# Fitting an antibody Fv to a KTSC domain

The surface this antibody covered on its target, a KTSC domain-containing protein, ran from a short helix across a serine-containing loop to a turn between strands, with a patch of aromatic side chains alongside. The light chain faced the helix, and the heavy chain faced the turn and the aromatics.

Target: MQRLPVSSSNIASIGYDAQSETLEVEFLDGSVYQYFNVPSGTYEGLMAASSHGSYLNSHVKGTYQYQKL

Starting Fv: VH: EVKLLESGPGLVQPSQTLSLTCTVSGFSLTDYQMSWVRQPPGKGLEWIAAISGSGKTEYNSALKSRLSINRDTSKSQVFLKMNSLQTEDTAIYFCTRIENYDMDWYWGPGTMVTVSS VL: DIQMTQSPPSLSASLGDKVTITCQASQDIHIDLAWYQQKPGKAPRQLIRYASELMLGTPSRFSGSGSGRDFSFSISNVASEDIASYYCLQYYKLFTFGAGTKLEIK

Backbone model:
């Protein structure tokens, strides 16, 4: 999955696959997480957010099933 | 078991260069962000430098011209170099490990550096 | 660069009191803020992340609130083991600690 770099003290890059509804997040520590069944509107909100870390914590973590790669 | 241990010269003279080493065990440096934080005696905490799991470096802007953070992942070591030391650089220097998913910071015991003529 | 203005610099409380410490950011940091406790001679311990979320093992008498630029940290029912210095940390862009607050029990 292609990821776009972001400016954050926490997150390195974010990617989204609309067909599979999979959000992928790479953190600055090198860990990578995939979140499943994520609507495109949530991805769009995450990318438009002024704090990617805050948005992820408030709207993604605890809402969607995930795996650590 | 996760361990972080700072080592350094203890006493240095003004204008000299500080070289600190953080030796880690129980994890890989490519899986965590590492940072250095200092604390002058009786004073507050000051973040000074970080290195990401991929090796990307960042510095406190007030100190950036004097700092270098590096690592050797095969030896499980993180290094801090600070040029042009002054007495106000006297502090305890902590190595820290940052787990970014939980924003969970793990701290070494720190090493004291005294800058004095 | 983001500055964090923490107040008060020191604070004296009786056992059982509620105390409140504030941090103000020089710009909007949303909820990208942590609170730390440091006892004398020890490394800091993280108590709170994302302004209000307690870390595992943090007693429920500790709380955090705020967003944007203005943040508060409170200890209800202050106990003798709460004698420490407390620091906020912003992690919106890079990292900045507040100057700290020393809590003493009278």
């Amino acid at each position: 999955m292609q990821r776009l770099p972001v400016s954050s003290s926490n997150i390195a890059s974010i990617g989204y696959d609309a067909q599979s509804e999979t959000l992928e997040v790479e953190f600055l520590d090198g860990s990578v997480y995939q979140y499943f069944n994520v609507p495109s509107g949530t991805y769009e909100g995450l990318m438009a957010a002024s704090s990617h870390g805050s948005y992820l914590n408030s709207h993604v973590k605890g809402t969607y099933q995930y795996q650590k790669l | 078991e996760v361990k972080l241990l700072e080592s350094g010269p203890g006493l240095v003279q003004p204008s000299q260069t500080l070289s600190l080493t953080c030796t880690v065990s129980g994890f890989s440096l490519t899986d965590y962000q590492m940072s250095w934080v200092r604390q002058p005696p009786g004073k507050g905490l000051e973040w000074i430098a970080a290195i990401s799991g991929s090796g990307k470096t960042e510095y406190n802007s007030a100190l950036k011209s004097r700092l270098s953070i590096n690592r050797d992942t095969s030896k499980s070591q993180v290094f801090l170099k600070m040029n042009s030391l002054q007495t106000e650089d006297t502090a305890i220097y902590f190595c820290t490990r940052i787990e970014n998913y939980d924003m969970d910071w793990y701290w070494g015991p720190g090493t004291m550096v005294t800058v004095s003529s | 660069d983001i500055q964090m203005t923490q107040s008060p610099p020191s604070l004296s409380a009786s056992l059982g009191d509620k105390v409140t410490i504030t941090c103000q950011a020089s710009q909007d940091i949303h909820i990208d803020l942590a609170w730390y406790q440091q006892k004398p001679g020890k490394a800091p311990r993280q108590l709170i992340r994302y302004a209000s979320e307690l870390m595992l093992g943090t007693p429920s008498r500790f709380s955090g609130s705020g967003s944007g630029r203005d943040f508060s940290f409170s200890i209800s029912n202050v106990a003798s083991e709460d004698i420490a210095s407390y620091y906020c940390l912003q992690y919106y862009k890079l990292f900045t600690f507040g100057a700290g607050t020393k809590l003493e029990i009278k």

Numbering is sequential along each chain, not Kabat. Every structure and binding outcome here was computed, and none was measured.

## The strand turn and the aromatic patch

The first candidate changed heavy-chain tyrosine 32 to glycine and glycine 53 to serine. Its predicted association with the target was strongly favored over the starting design's, making it the current lead. Both positions kept their backbone hydrogen bonds, 32 to target Asp29 and 53 to target Leu28. The new serine also bonded to the backbone of Leu28 and Gly30 and rested against Asp29, as heavy-chain Gln33 now did. Light-chain His30 and Tyr91 lost hydrogen bonds. A small hydroxyl suits a turn with exposed backbone, though the credit could not be split between the mutations.

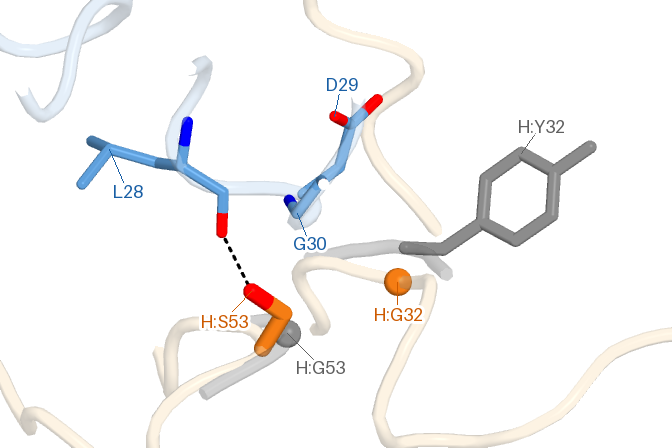
Heavy-chain tyrosine 32 to glycine and glycine 53 to serine near Leu28, Asp29 and Gly30, with old side chains gray, new ones orange and target residues blue. Here and below, any dashes link polar atoms that lie close in one sampled model; the text follows the consensus of the predictions, so the two can differ.

Next came heavy-chain tyrosine 101 to phenylalanine, with light-chain isoleucine 31 to threonine and tyrosine 92 to leucine. The target was predicted to find this a tighter partner, and all three were carried forward. Phe101, in CDR-H3, kept the tyrosine's contacts with target Phe27, Tyr33 and Lys61 and added Tyr66. Thr31 replaced packing against target Ser54 with a side-chain hydrogen bond, while Leu92 gave up Ser50 but still touched Ser51. A nonpolar ring among aromatics and a hydroxyl beside a serine are both sensible matches, but neither was tested alone.

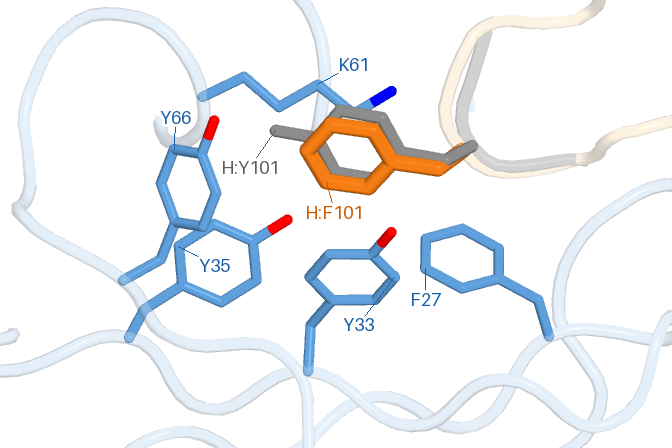
Heavy-chain tyrosine 101 to phenylalanine among target Phe27, Tyr33, Tyr35, Lys61 and Tyr66.

## The light-chain side

Light-chain tyrosine 50 to aspartate, paired with leucine 92 to valine, probably impaired binding relative to the current lead. Tyr50, in CDR-L2, had bridged two parts of the target, bonding to Asn10 and lying against Asn57 in the helix. The shorter aspartate bonded only to Asn57, and light-chain Glu53 and Thr31 each lost a hydrogen bond to the helix. Val92 traded its Ser51 contact for a backbone bond to Ser9. The broken bridge was a plausible cause, though the valine may have contributed.

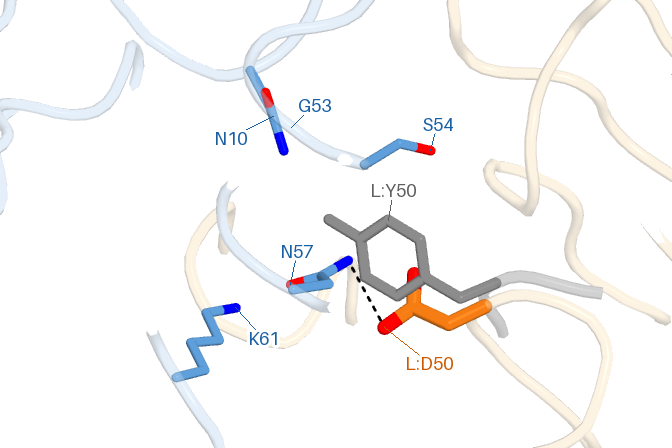
Light-chain tyrosine 50 to aspartate with target Asn10, Gly53, Ser54, Asn57 and Lys61.

With light-chain leucine 94 to glycine, the modelled hold on the target was about unchanged, so the lead kept its leucine. This CDR-L3 residue had bonded to target Ser9 through its backbone, whereas glycine only grazed it. Apparently neither that bond nor the leucine side chain was essential.

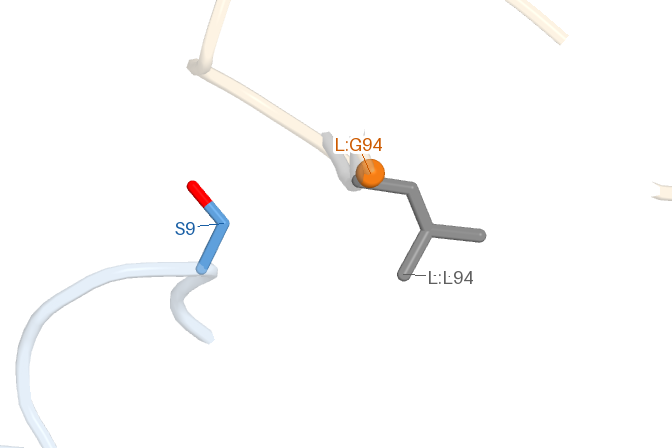
Light-chain leucine 94 to glycine beside target Ser9.

## CDR-H2 and the loops around the paratope

When the binder took on heavy-chain serine 53 to leucine, heavy-chain isoleucine 98 to leucine and light-chain tyrosine 91 to isoleucine, its predicted engagement was severely impaired. No reliable complex emerged, so there were no new contacts to read. Leucine is bulkier than Ser53 and cannot make its side-chain bonds to the turn, which made it a suspect. Ile98 and Tyr91 had hardly met the target, but may have supported the loops.

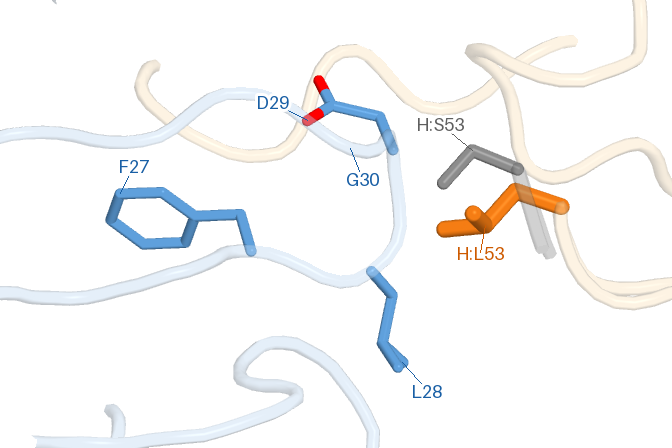
Heavy-chain serine 53 to leucine with target Phe27, Leu28, Asp29 and Gly30.

For the candidate carrying heavy-chain glutamine 33 to glutamate, heavy-chain serine 53 to valine and light-chain tyrosine 50 to glycine, computed association was strongly disfavored relative to the current lead. Its pose was also uncertain. Gln33 had lain against target Leu28 and Asp29, so glutamate would put one acid beside another. Valine removed the hydroxyl at the turn, and glycine removed the ring spanning Asn10 and Asn57. Any of these could have been responsible.

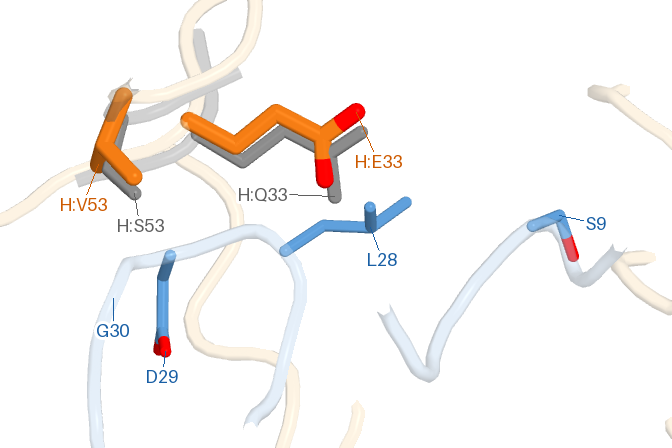
Heavy-chain serine 53 to valine and glutamine 33 to glutamate with target Ser9, Leu28, Asp29 and Gly30.

With light-chain tyrosine 50 to asparagine engineered in alone, the target was expected to find the Fv a looser partner. Like aspartate, asparagine bonded to target Asn57 but lost Asn10, and light-chain Glu53 again lost its bond to Asn57. Since a neutral residue also fell short, the tyrosine's reach and ring seemed a better explanation than charge alone.

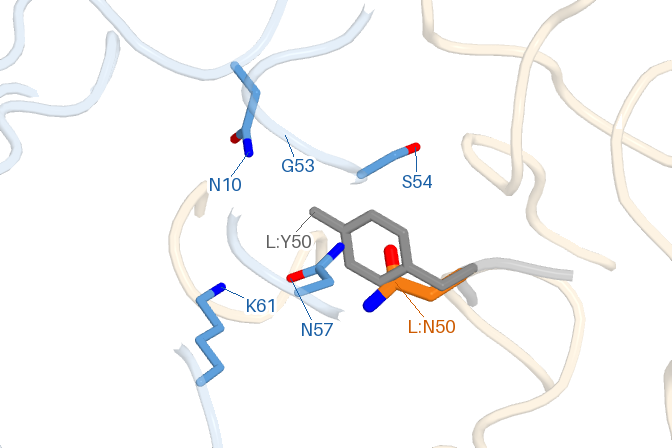
Light-chain tyrosine 50 to asparagine with target Asn10, Gly53, Ser54, Asn57 and Lys61.

Heavy-chain threonine 30 to isoleucine, together with aspartate 102 to glycine, was predicted to impair binding greatly, and the Fv could not be placed with confidence. Thr30 had only brushed target Asp29 and Gly30, and Asp102 had only brushed Lys61, so the contacts did not explain this. One possibility was that glycine loosened CDR-H3 right next to Phe101.

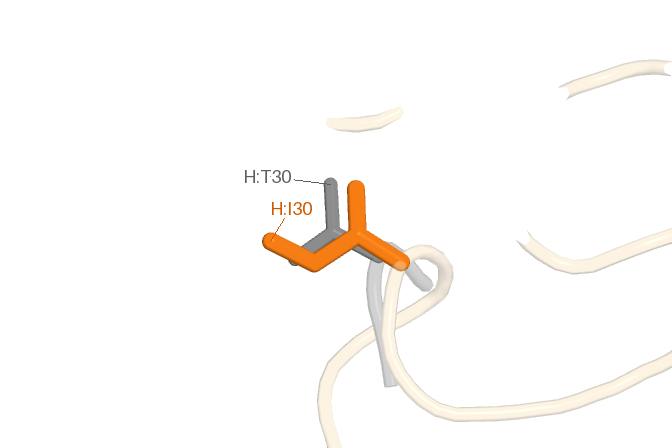
Heavy-chain threonine 30 to isoleucine, overlaid on the earlier design's pose, with no target residue near enough to draw.

With heavy-chain glycine 32 to tyrosine and phenylalanine 101 to tyrosine, both returns to the starting residue, the predicted hold loosened sharply. Tyr32 kept the backbone bond to target Asp29, and Tyr101 kept the ring's contacts except Tyr66. Heavy-chain Gln33 came away from Asp29 and Ser52 from Leu28, although some contacts formed elsewhere. Ser53 was still present, so at least one of Gly32 and Phe101 evidently mattered in its own right.

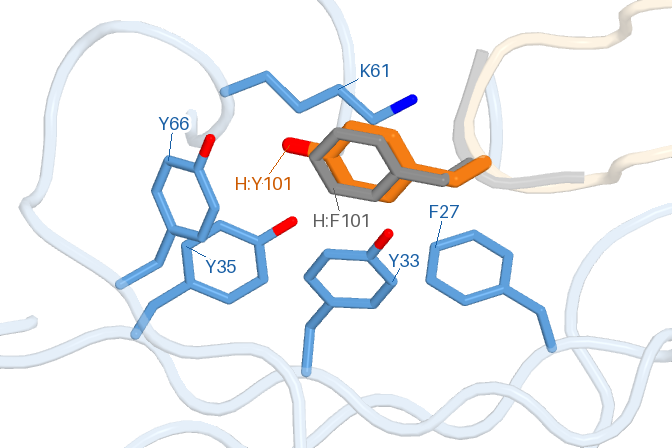
Heavy-chain phenylalanine 101 to tyrosine among target Phe27, Tyr33, Tyr35, Lys61 and Tyr66.

## Between Asp29 and the Ser9 loop

When the binder took on heavy-chain glutamine 33 to histidine, its engagement was likely enhanced, and this candidate became the current lead. Histidine lay against target Leu28 and Asp29 just as glutamine had, so the contacts alone gave no reason. A flat, less flexible ring may have fitted the turn more snugly while staying polar enough for the aspartate.

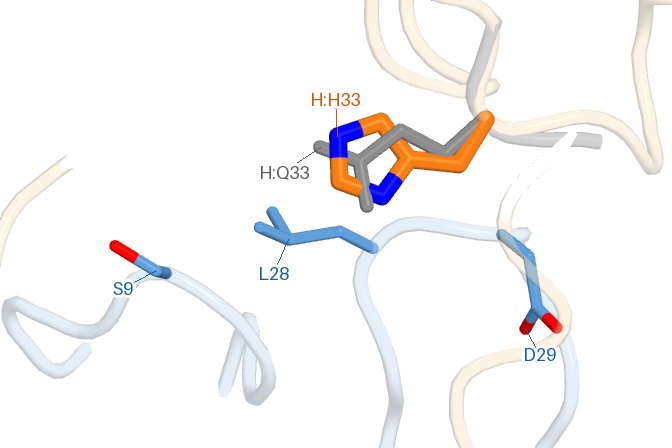
Heavy-chain glutamine 33 to histidine with target Ser9, Leu28 and Asp29.

For the Fv carrying light-chain phenylalanine 95 to tyrosine, predicted association was on par with the current lead, and the mutation was not kept. The ring still sat against target Ser9 and gained a hydrogen bond to its backbone. That bond may only have repaid the cost of taking the hydroxyl out of water.

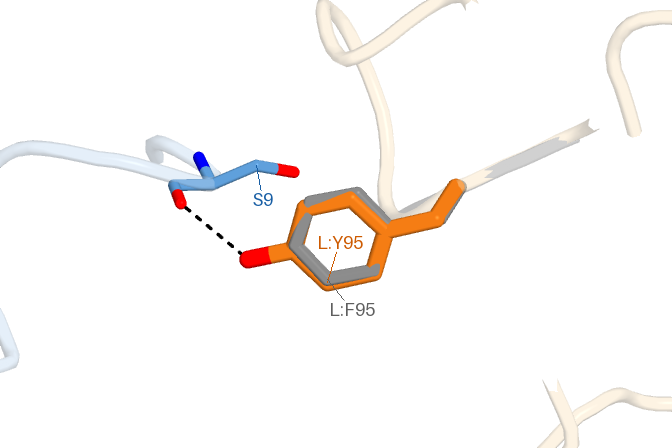
Light-chain phenylalanine 95 to tyrosine beside target Ser9.

With heavy-chain asparagine 100 to aspartate, the target was expected to find an essentially unchanged partner, so asparagine stayed. Aspartate kept the packing against target Phe27 and Asp29 and the backbone-mediated bonds with Asp29, while its bond to Asn10 now involved backbone. It also put a negative charge near Asp29. The similar shape, and a regained bond from light-chain Tyr91 to Ser9, may have offset the repulsion.

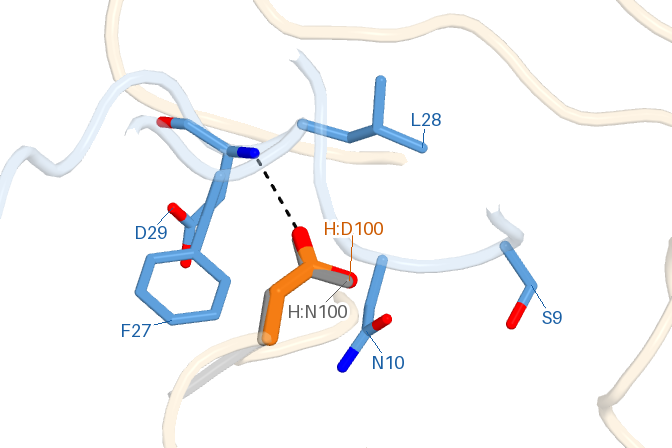
Heavy-chain asparagine 100 to aspartate with target Ser9, Asn10, Phe27, Leu28 and Asp29.

Heavy-chain aspartate 31 to threonine, heavy-chain methionine 103 to glycine and light-chain tyrosine 50 to phenylalanine together probably impaired binding badly, leaving no trustworthy pose. Asp31 had been peripheral, but Met103 had packed against target Asn10 and Tyr50 had bonded to it. Removing both supports for Asn10 was a plausible cause, though no single mutation could be blamed.

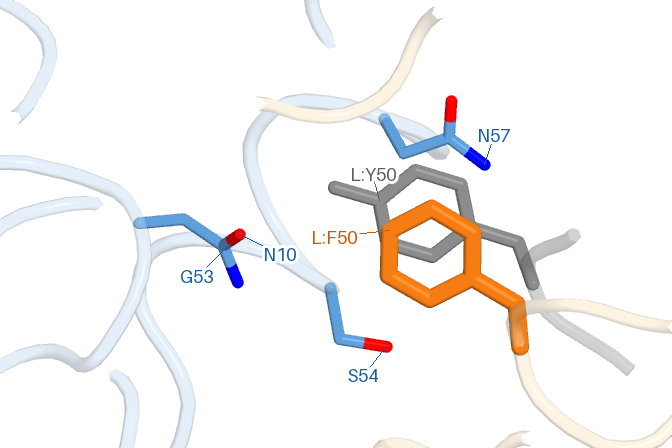
Light-chain tyrosine 50 to phenylalanine with target Asn10, Gly53, Ser54 and Asn57.

With heavy-chain histidine 33 to arginine, the modelled hold loosened, and histidine was retained. Arginine kept the contacts with target Leu28 and Asp29 and reached the backbone of Ser9, but formed no salt bridge with Asp29. Meanwhile heavy-chain Ser52 lost Leu28 and light-chain Phe95 lost Ser9, suggesting that the long side chain crowded its neighbors.

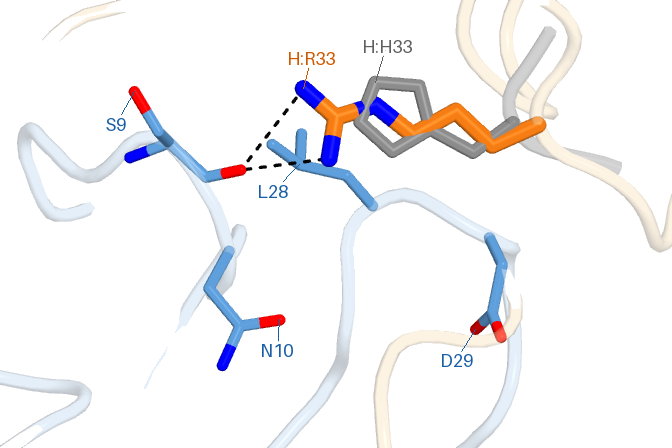
Heavy-chain histidine 33 to arginine with target Ser9, Asn10, Leu28 and Asp29.

## The heavy-chain rim

When the binder took on heavy-chain serine 52 to aspartate, its predicted engagement was preserved, and the lead stayed as it was. Both residues rested against target Leu28 without a hydrogen bond, so this CDR-H2 position seemed indifferent to the added charge.

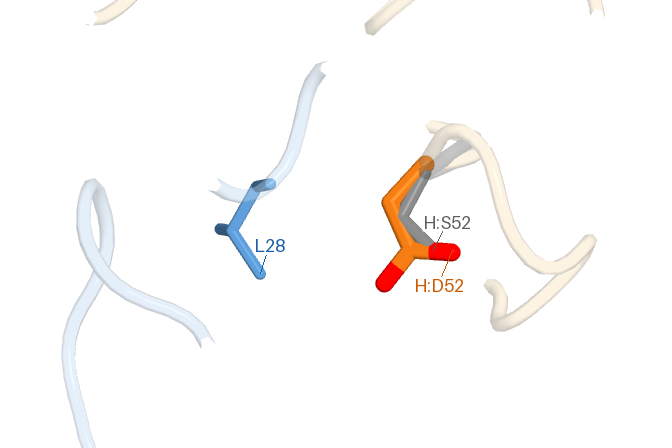
Heavy-chain serine 52 to aspartate beside target Leu28.

For the candidate carrying heavy-chain aspartate 31 to asparagine, computed association was level with the current lead, and the mutation was not adopted. Aspartate had skimmed target Asp29, and asparagine skimmed Asp29 and Gly30. The position was probably too peripheral for removing its charge to help.

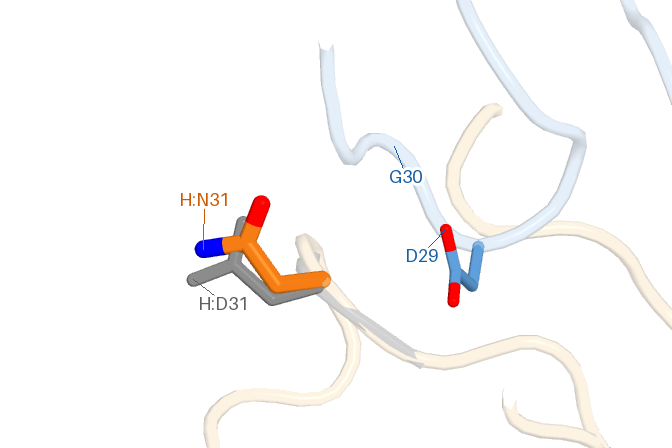
Heavy-chain aspartate 31 to asparagine near target Asp29 and Gly30.

## What this target wants

The best design overall was the candidate that introduced His33, predicted to bind far better than the start and with a confidently modelled interface. It carried heavy-chain Gly32, His33, Ser53 and Phe101, plus light-chain Thr31 and Leu92.

Final Fv: VH: EVKLLESGPGLVQPSQTLSLTCTVSGFSLTDGHMSWVRQPPGKGLEWIAAISSSGKTEYNSALKSRLSINRDTSKSQVFLKMNSLQTEDTAIYFCTRIENFDMDWYWGPGTMVTVSS VL: DIQMTQSPPSLSASLGDKVTITCQASQDIHTDLAWYQQKPGKAPRQLIRYASELMLGTPSRFSGSGSGRDFSFSISNVASEDIASYYCLQYLKLFTFGAGTKLEIK

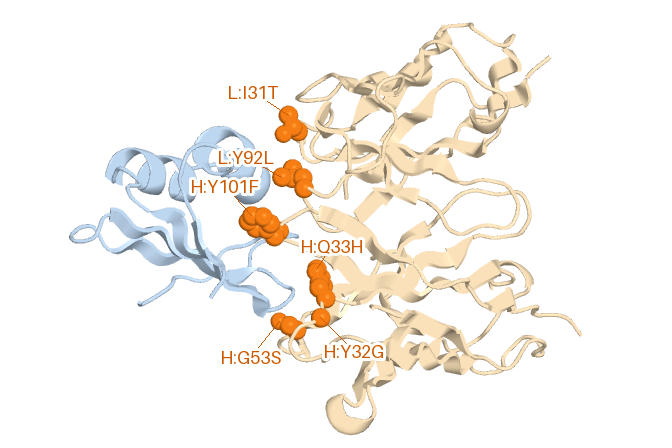
The whole final complex, target pale blue and binder pale orange, with side chains that differ from the start as orange spheres.

At the target's Leu28–Gly30 turn, the predictions favored compact heavy-chain residues: glycine at 32, histidine at 33 and serine at 53, whose hydroxyl could bond to exposed backbone. In CDR-H3 they favored phenylalanine at 101 against the aromatic patch, while asparagine or aspartate at 100 linked Asn10 to Asp29. On the light chain they favored tyrosine at 50, spanning Asn10 and Asn57, with polar residues such as Thr31 and Asp32 facing the serines around the helix. Of the retained mutations, only His33 was tested alone.

Heavy-chain 31 and 52 and light-chain 94 and 95 tolerated the single swaps tried, without predicted gain. The predictions argued against short polar replacements for light-chain Tyr50, arginine at heavy-chain 33, and restoring tyrosine at both heavy-chain 32 and 101. Hydrophobic residues at heavy-chain 53 and glycine at heavy-chain 102 or 103 also looked worth avoiding, though they appeared only alongside other mutations.